# Fitting an antibody to a DUF3263 protein

A surface where charged side chains sit among aromatic and aliphatic ones poses an awkward chemical problem. A binder has to cover the greasy parts without stranding the charges away from water. Our target, a DUF3263 domain-containing protein from Nocardiaceae, offered such a surface, and our binder was an antibody Fv.

Target sequence: MLEFAVRWCPYGGGEPGDILVEFGLTDQDYFTRLSTLLTTRSLATGLDEATLAALRATCQHRLASAYAPR

Starting design: VH: QVQLPESGPRLVKPSETLSLTCSVSGESINSGYYWWTWIRQHPGKGLEWIGNISTKGITVYSPSLKTRLTISIDTSKNQFYLRLNSATAADTAVYYCARDRYSKSGGRIHPIGMDVWGQGTTVTVSS VL: DIVMTQSPLSLPVTPGEPASISCRSSQSLLRSNGKNYLDWYLQKPGQSPQLLIYLASNRASGVPDRFSGSGSGTYFTLKISRVEAEDVGVYYCMQSIQLHYTFGQGTKVEIK

Computed backbone of the complex, before any changes:
Amino acid sequence: MLEFAVRWCPYGGGEPGDILVEFGLTDQDYFTRLSTLLTTRSLATGLDEATLAALRATCQHRLASAYAPR
Amino acid sequence: QVQLPESGPRLVKPSETLSLTCSVSGESINSGYYWWTWIRQHPGKGLEWIGNISTKGITVYSPSLKTRLTISIDTSKNQFYLRLNSATAADTAVYYCARDRYSKSGGRIHPIGMDVWGQGTTVTVSS
Amino acid sequence: DIVMTQSPLSLPVTPGEPASISCRSSQSLLRSNGKNYLDWYLQKPGQSPQLLIYLASNRASGVPDRFSGSGSGTYFTLKISRVEAEDVGVYYCMQSIQLHYTFGQGTKVEIK
């Protein structure tokens, strides 16, 4: 999950189709799990602060989009 | 035609910093789904992947070089850079830059590989 | 790190002859998306490497159809159906399943 997140962070965080095929998760579920990991275990990731900040911003953006009106 | 000329000093003294520039010509460095990559080749040896960088400054480094390695990018100059601190004779190599390309199709992003390479620049680390 | 092992390391060929190079990985290169993250590169004498095959079996743009890639998981093969003089050089396999990539040792193809 974390390696996929790093790869696609610069390009919107991953396509929904790729997330579904790779993890069997919806966008909301994937980014919720990723956001939890980055909040509760940020030091254990081994990622630098710039990468962590970019990943958190991506999660925030994608989760905000998941709540868009129908 | 996209080209990736490498440049920098050809001779580096031991303990000094090896410093190279890759200049991207023929396209904007942020025009696609790219990871901008450094590779080296020791004399008479095979290829060694060093690391890469995205236009957002996210880096991935080879574990063996990580403690000495910095890759950076300047999108306004259409360039990305290699810095390898504390150089030793073991860092003598031809250094290449390359474009690691992905393509979006059908709502998915597909890896294509390193489809464009620079010509290579030889760096010698010697007293 | 994933170790990539090529065989043979040296391959003398006669033009018009088929050639085959194998590549073995220490871990599976097959992801859950069904793709094998294995590329092949050719470095001709005095030149930079060039992409031949990506995702185990897809020819890169401009690569002749005499080149084909196959395999899955931990074992992969590059085949040249009929070697031409321009095909000499060193062939490398590379894994891209991890964020940090690794190359095989190279296979030198030369005219005997």

Every structure and every shift in binding here was computed, not measured. Numbering runs sequentially along each chain. Binder residues are labelled VH or VL, and unlabelled residues belong to the target.

## The loops around Arg7 and Pro10

Round one changed VH Ser54 to Phe and VL Leu99 to Tyr. The serine had rested on Pro10, and the leucine on Glu3, Val6 and Arg7. This form of the binder was predicted to grip far less tightly. No reliable pose emerged, so we could only guess that one ring or both were too bulky.

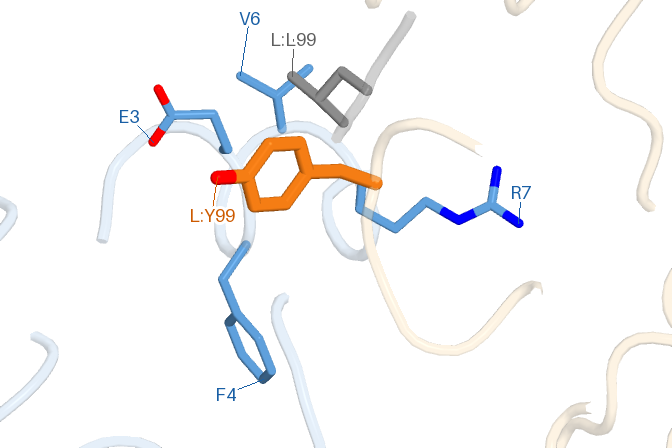
VL Leu99 to Tyr near Glu3, Val6 and Arg7, with the old side chain gray, the new one orange and target residues blue. Only one of the repeated predictions is pictured each time, with dashes for its possible hydrogen bonds; the description keeps to bonds found in a majority of the models.

Round two changed VH Thr59, which grazed Asp48, to Asp, and VH Lys104, which formed a salt bridge with Glu15, to Gly. The predicted outcome was a steep decline, again without a trustworthy pose. Both changes made the binder more negative near target acids, a plausible cause.

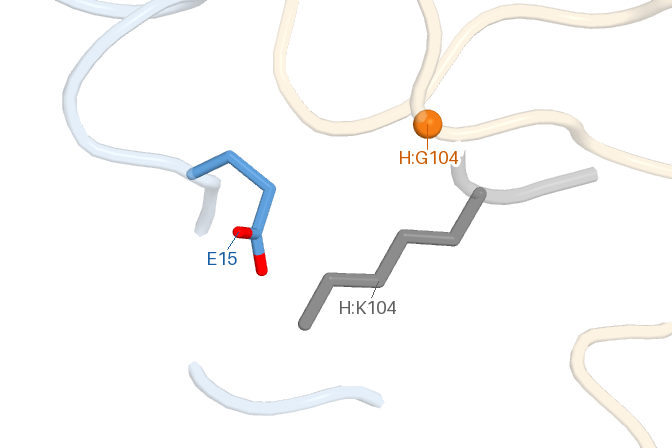
VH Lys104 to Gly near Glu15, with the variant laid onto the earlier pose.

In round three, VH Tyr34 and VH Tyr102 both became Gln. The first had made a backbone hydrogen bond to Tyr11, and the second had lain against Arg7 and Trp8. The variant behaved as a compromised binder in the prediction. The pose shifted, VH Gln34 held no lasting contact, and VH Gln102 only brushed Arg7. Losing a flat ring beside that arginine may have contributed.

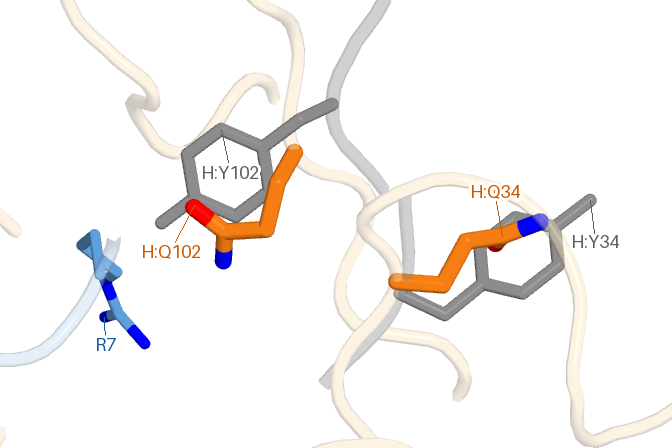
VH Tyr34 and VH Tyr102 to Gln, with Arg7 drawn and the old binder laid onto the new pose.

## The Trp8 patch and the Asp48 flank

Round four changed VH Ile109 to Leu. The isoleucine had packed on Trp8 and Glu15, with a backbone hydrogen bond to Asp18. The variant gained predicted affinity and became the working design. In a shifted pose, the leucine nestled against Arg7, Trp8 and Tyr11, while VH Thr59 gained a hydrogen bond to Asp48. Moving the branch one carbon outward probably suited this largely aromatic patch.

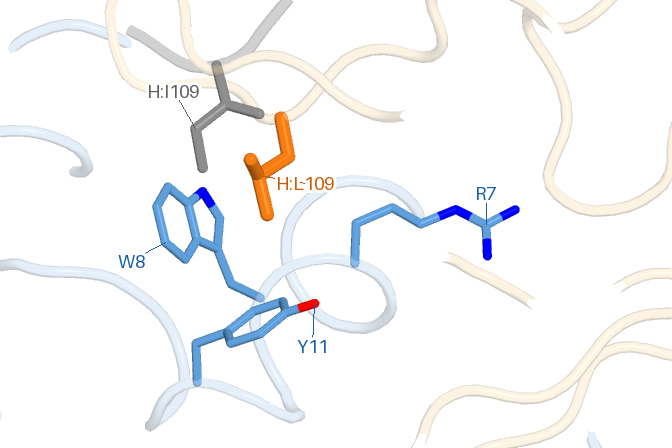
VH Ile109 to Leu among Arg7, Trp8 and Tyr11, with the old binder laid onto the new pose.

Round five changed VH Asn52, in faint contact with Arg7, to Asp, and VL Asn33, which had no stable partner, to Lys. Against the target, the variant performed better than the working design in the model, and both changes were kept. The aspartate formed a salt bridge with Arg7, and the lysine hydrogen-bonded to the Val21 backbone. Either could have helped.

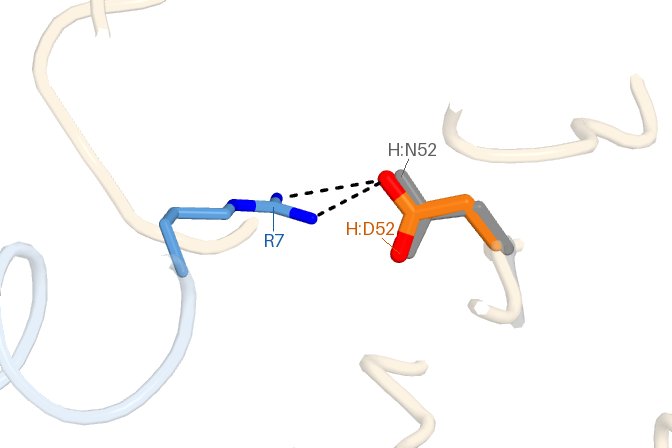
VH Asn52 to Asp beside Arg7.

Round six changed VH Val60 to Tyr and VH Gly106 to Ser. The valine had skimmed Val6, Arg7, Gly46 and Leu47, and the glycine Val21 and Glu22. This form was expected to hold the target much less tightly. The tyrosine packed on Leu47 and the serine grazed Val21, but VH Tyr61 and VH Lys66 lost hydrogen bonds to the Gly46 and Leu47 backbone. The ring may have wedged that loop away.

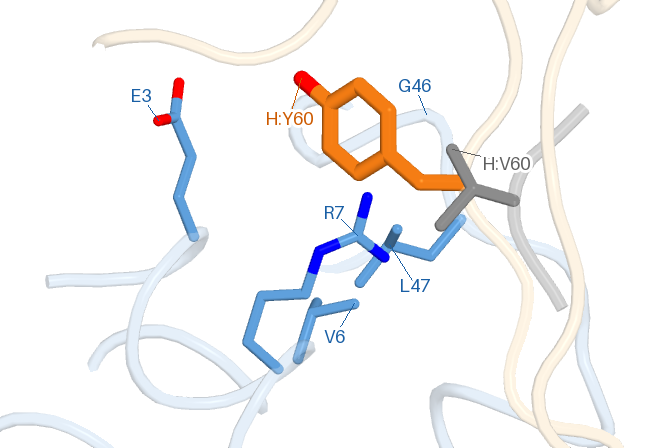
VH Val60 to Tyr near Val6, Arg7, Gly46 and Leu47.

Round seven changed VH Thr59 to Asp and VH Gly107 to Ala. The threonine had been hydrogen-bonding to Asp48 and Thr51, and the glycine's backbone to Trp8. Predicted binding fell sharply. The pose moved, the aspartate sat close to Asp48, and the alanine merely brushed Glu15. Repulsion between the acids would fit round two as well, although the aspartate was never tested alone.

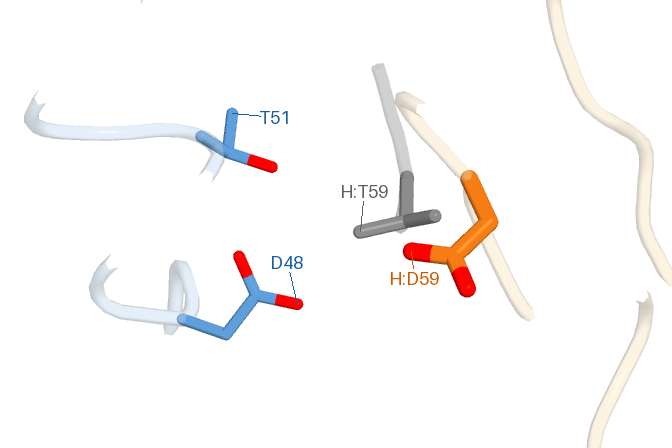
VH Thr59 to Asp beside Asp48 and Thr51.

## Arg7 and the neighbouring acids

Round eight changed VH Tyr102, which packed on Arg7 and hydrogen-bonded to it, to Phe, and VL His100, without a steady contact, to Thr. The variant behaved as an improved binder in the calculation and became the working design. The phenylalanine still lay on Arg7, VL Tyr101 gained a hydrogen bond to that arginine, and the threonine lightly met Thr45 and Gly46. The hydroxyl seemed dispensable, but the credit could not be divided.

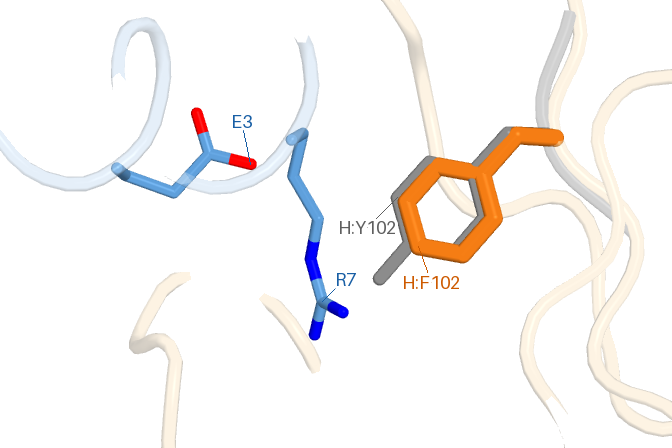
VH Tyr102 to Phe near Glu3 and Arg7.

Round nine changed VH Arg108 to Tyr. The arginine had formed salt bridges with Glu3 and Glu22 while packing on Phe4 and Glu22. The variant lost predicted affinity. Tyrosine preserved the packing but neither salt bridge, so the positive charge was probably what mattered.

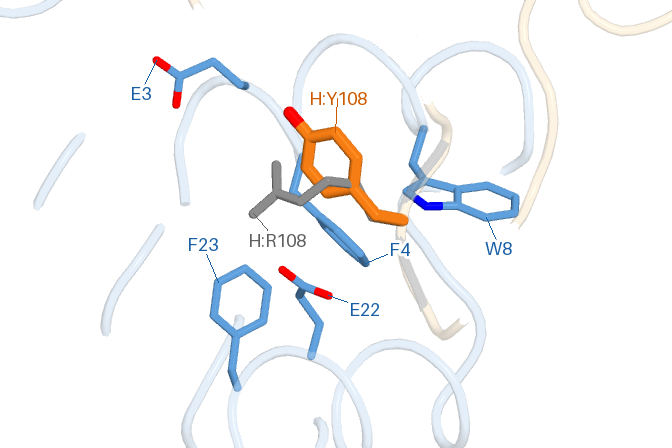
VH Arg108 to Tyr among Glu3, Phe4 and Glu22.

Round ten returned VH Asp52, the partner of Arg7, to Asn, and changed VH Gly57, which grazed Thr51, to Asn. The variant was predicted to perform on par with the working design, which stayed in place. The asparagines only skimmed Arg7 and Thr51, respectively. Unless the changes offset each other, that salt bridge was worth little, perhaps because it barely repaid the cost of shedding water.

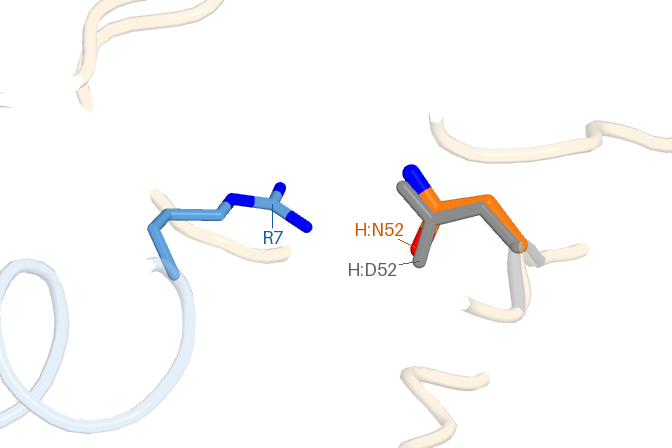
VH Asp52 to Asn beside Arg7.

## Around Tyr11

Round eleven changed VH Gly32 to Ala and VH Tyr33 to Phe. The glycine had brushed Tyr11, and the tyrosine had packed on it. This form gripped about as tightly in the model and was not kept. Those contacts persisted, and the phenylalanine added a backbone hydrogen bond to Tyr11. The lost hydroxyl apparently did little.

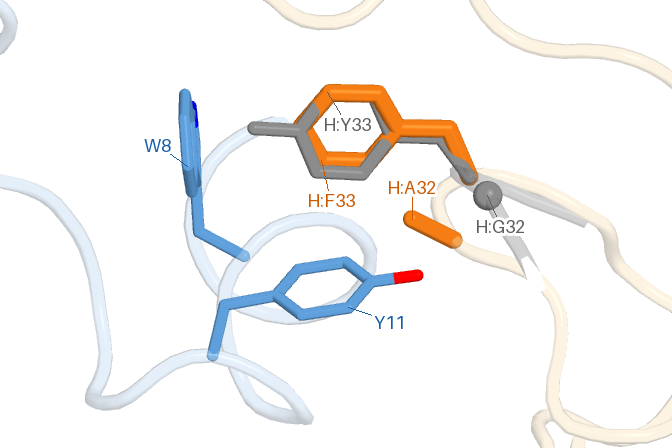
VH Gly32 to Ala and VH Tyr33 to Phe near Trp8 and Tyr11.

Round twelve changed VH Tyr33, resting on Tyr11, to Val, and VH Ile112, with no regular target contact, to Glu. The predicted outcome was essentially no change, and neither was adopted. Valine still packed on Tyr11 and the glutamate found no partner, suggesting that a ring was optional here.

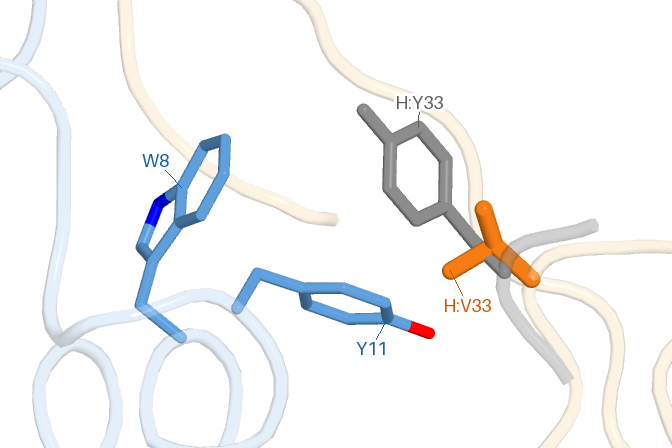
VH Tyr33 to Val near Trp8 and Tyr11.

Round thirteen changed VH Leu109, seated against Arg7, Trp8 and Tyr11, to Val. The variant behaved as a severely compromised binder in the prediction. Valine touched the same residues, but VH Lys104 lost its salt bridge with Asp18, VH Arg108 its packing on Glu22, and VL Lys33 its bond to Val21. Like isoleucine, valine branches next to the backbone, and it is shorter too, so it may have seated the whole loop differently.

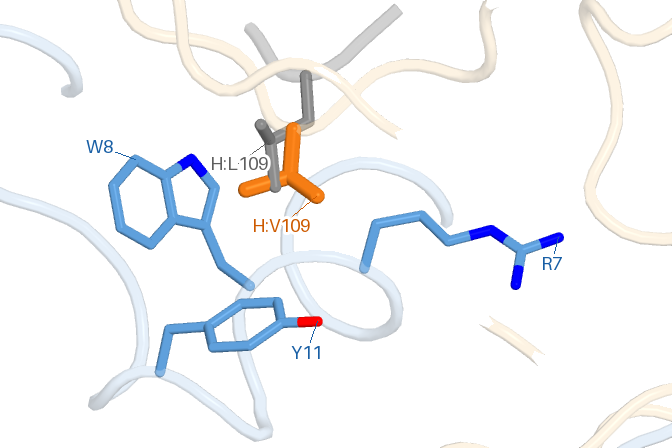
VH Leu109 to Val among Arg7, Trp8 and Tyr11.

Round fourteen changed only VH Ile112, which stood clear of the target, to Glu. The variant kept its predicted affinity and was set aside. The glutamate also made no steady contact, which probably explained the indifference.

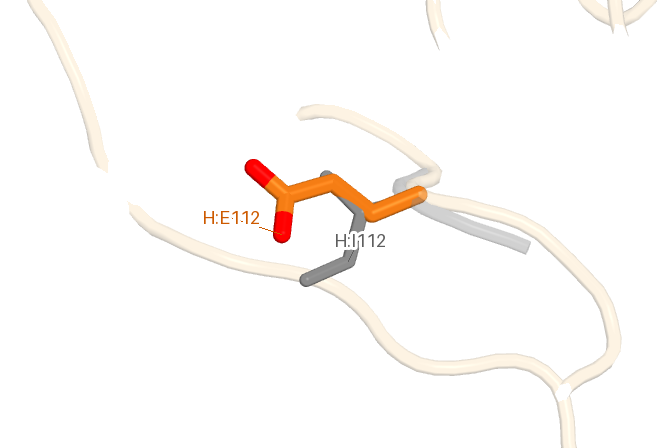
VH Ile112 to Glu, with no target residue close enough to be drawn.

## The Val6 face and the interface edges

Round fifteen changed VH Trp35 to Phe and VL Thr100 to Ile. The tryptophan had covered Val6, Arg7 and Pro10, and the threonine had grazed Thr45 and Gly46. In the model, the variant performed level with the working design, which we retained. Phenylalanine gave up Val6 but held Arg7 and Pro10, and isoleucine remained peripheral. The smaller ring seemed sufficient.

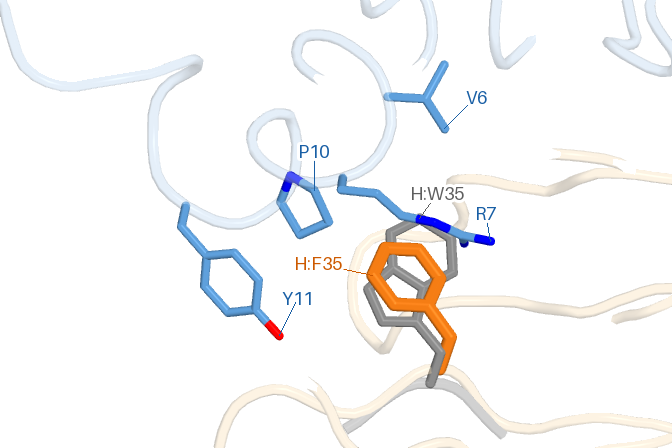
VH Trp35 to Phe near Val6, Arg7 and Pro10.

Round sixteen changed VH Tyr34, now just brushing Tyr11, to Ser, and VL Leu99, against Glu3, Val6 and Arg7, to Ile. This form was predicted to grip about as tightly and was not carried forward. Serine still brushed Tyr11, while isoleucine packed on Glu3, Val6 and Leu47 and made a backbone hydrogen bond to Arg7. Similar aliphatic bulk apparently served equally well.

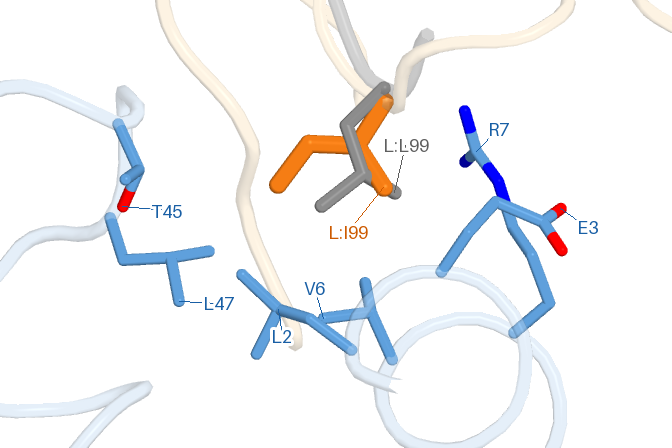
VL Leu99 to Ile near Glu3, Val6, Arg7 and Leu47.

Round seventeen changed VH Thr59, hydrogen-bonded to Asp48 and Thr51, to Ile, and VH Phe102, lying on Arg7, to Trp. The computed outcome was a large decline. Isoleucine kept only the backbone bond to Thr51. Tryptophan still covered Arg7, but VH Gly107 lost its bond to Trp8, and VH Arg108 lost Glu3 and Phe4. The missing hydroxyl, the larger ring or both could have been responsible.

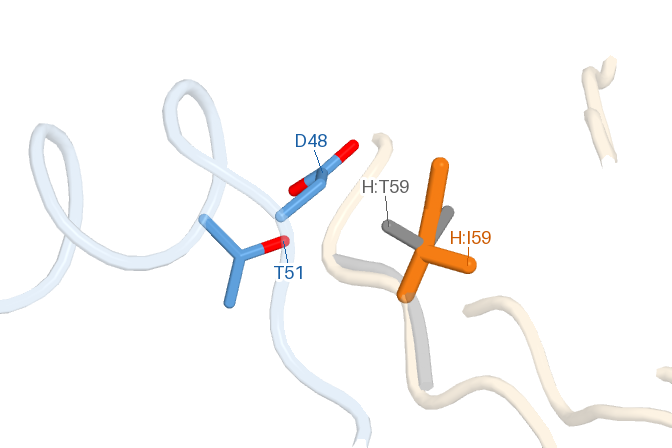
VH Thr59 to Ile beside Asp48 and Thr51.

Round eighteen changed only VH Tyr33, packed against Tyr11, to Val. The variant behaved as a roughly equivalent binder in the prediction and was not adopted. Valine maintained the packing, so a modest nonpolar contact seemed enough.

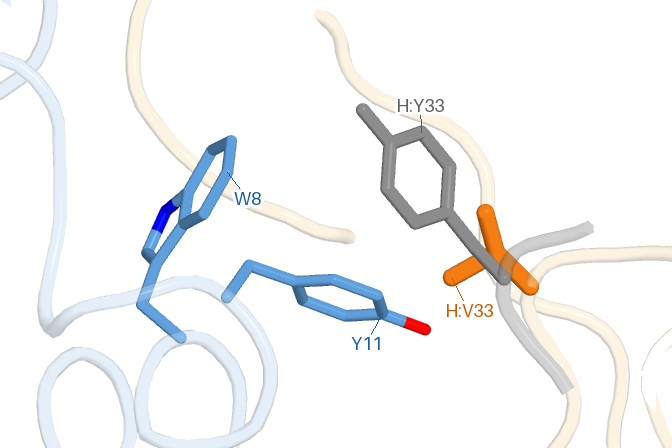
VH Tyr33 to Val beside Trp8 and Tyr11.

## What the target wanted

The best design was the one from round eight, carrying VH Asp52, VH Phe102, VH Leu109, VL Lys33 and VL Thr100. It was predicted to bind far better than the start, with a confidently modelled interface.

Final design: VH: QVQLPESGPRLVKPSETLSLTCSVSGESINSGYYWWTWIRQHPGKGLEWIGDISTKGITVYSPSLKTRLTISIDTSKNQFYLRLNSATAADTAVYYCARDRFSKSGGRLHPIGMDVWGQGTTVTVSS VL: DIVMTQSPLSLPVTPGEPASISCRSSQSLLRSKGKNYLDWYLQKPGQSPQLLIYLASNRASGVPDRFSGSGSGTYFTLKISRVEAEDVGVYYCMQSIQLTYTFGQGTKVEIK

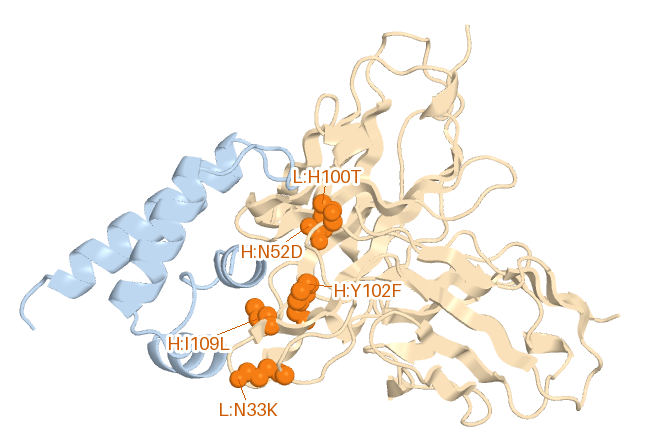
The whole final complex, with the target pale blue, the binder pale orange and side chains that differ from the start as orange spheres.

The predictions most clearly favored VH Leu109, over isoleucine or valine, against Arg7, Trp8 and Tyr11, and the positive VH Arg108 between Glu3 and Glu22. Evidence from paired changes also favored a six-membered ring at VH 102 on Arg7, the hydroxyl of VH Thr59 by Asp48 and Thr51, and VH Lys104 near the target's acids. An aromatic at VH 35 and an aliphatic at VL 99 completed the cover of the Arg7 helix. VH 33, 34, 52 and 112 tolerated the later substitutions tried there.

The predictions argued against an acid facing Asp48 and against removing the positive charges of the VH 104 to 108 stretch. More tentatively, they disfavored large rings at VH 54, VH 60 and VL 99, tryptophan at VH 102, and side chains in place of VH Gly106 and VH Gly107.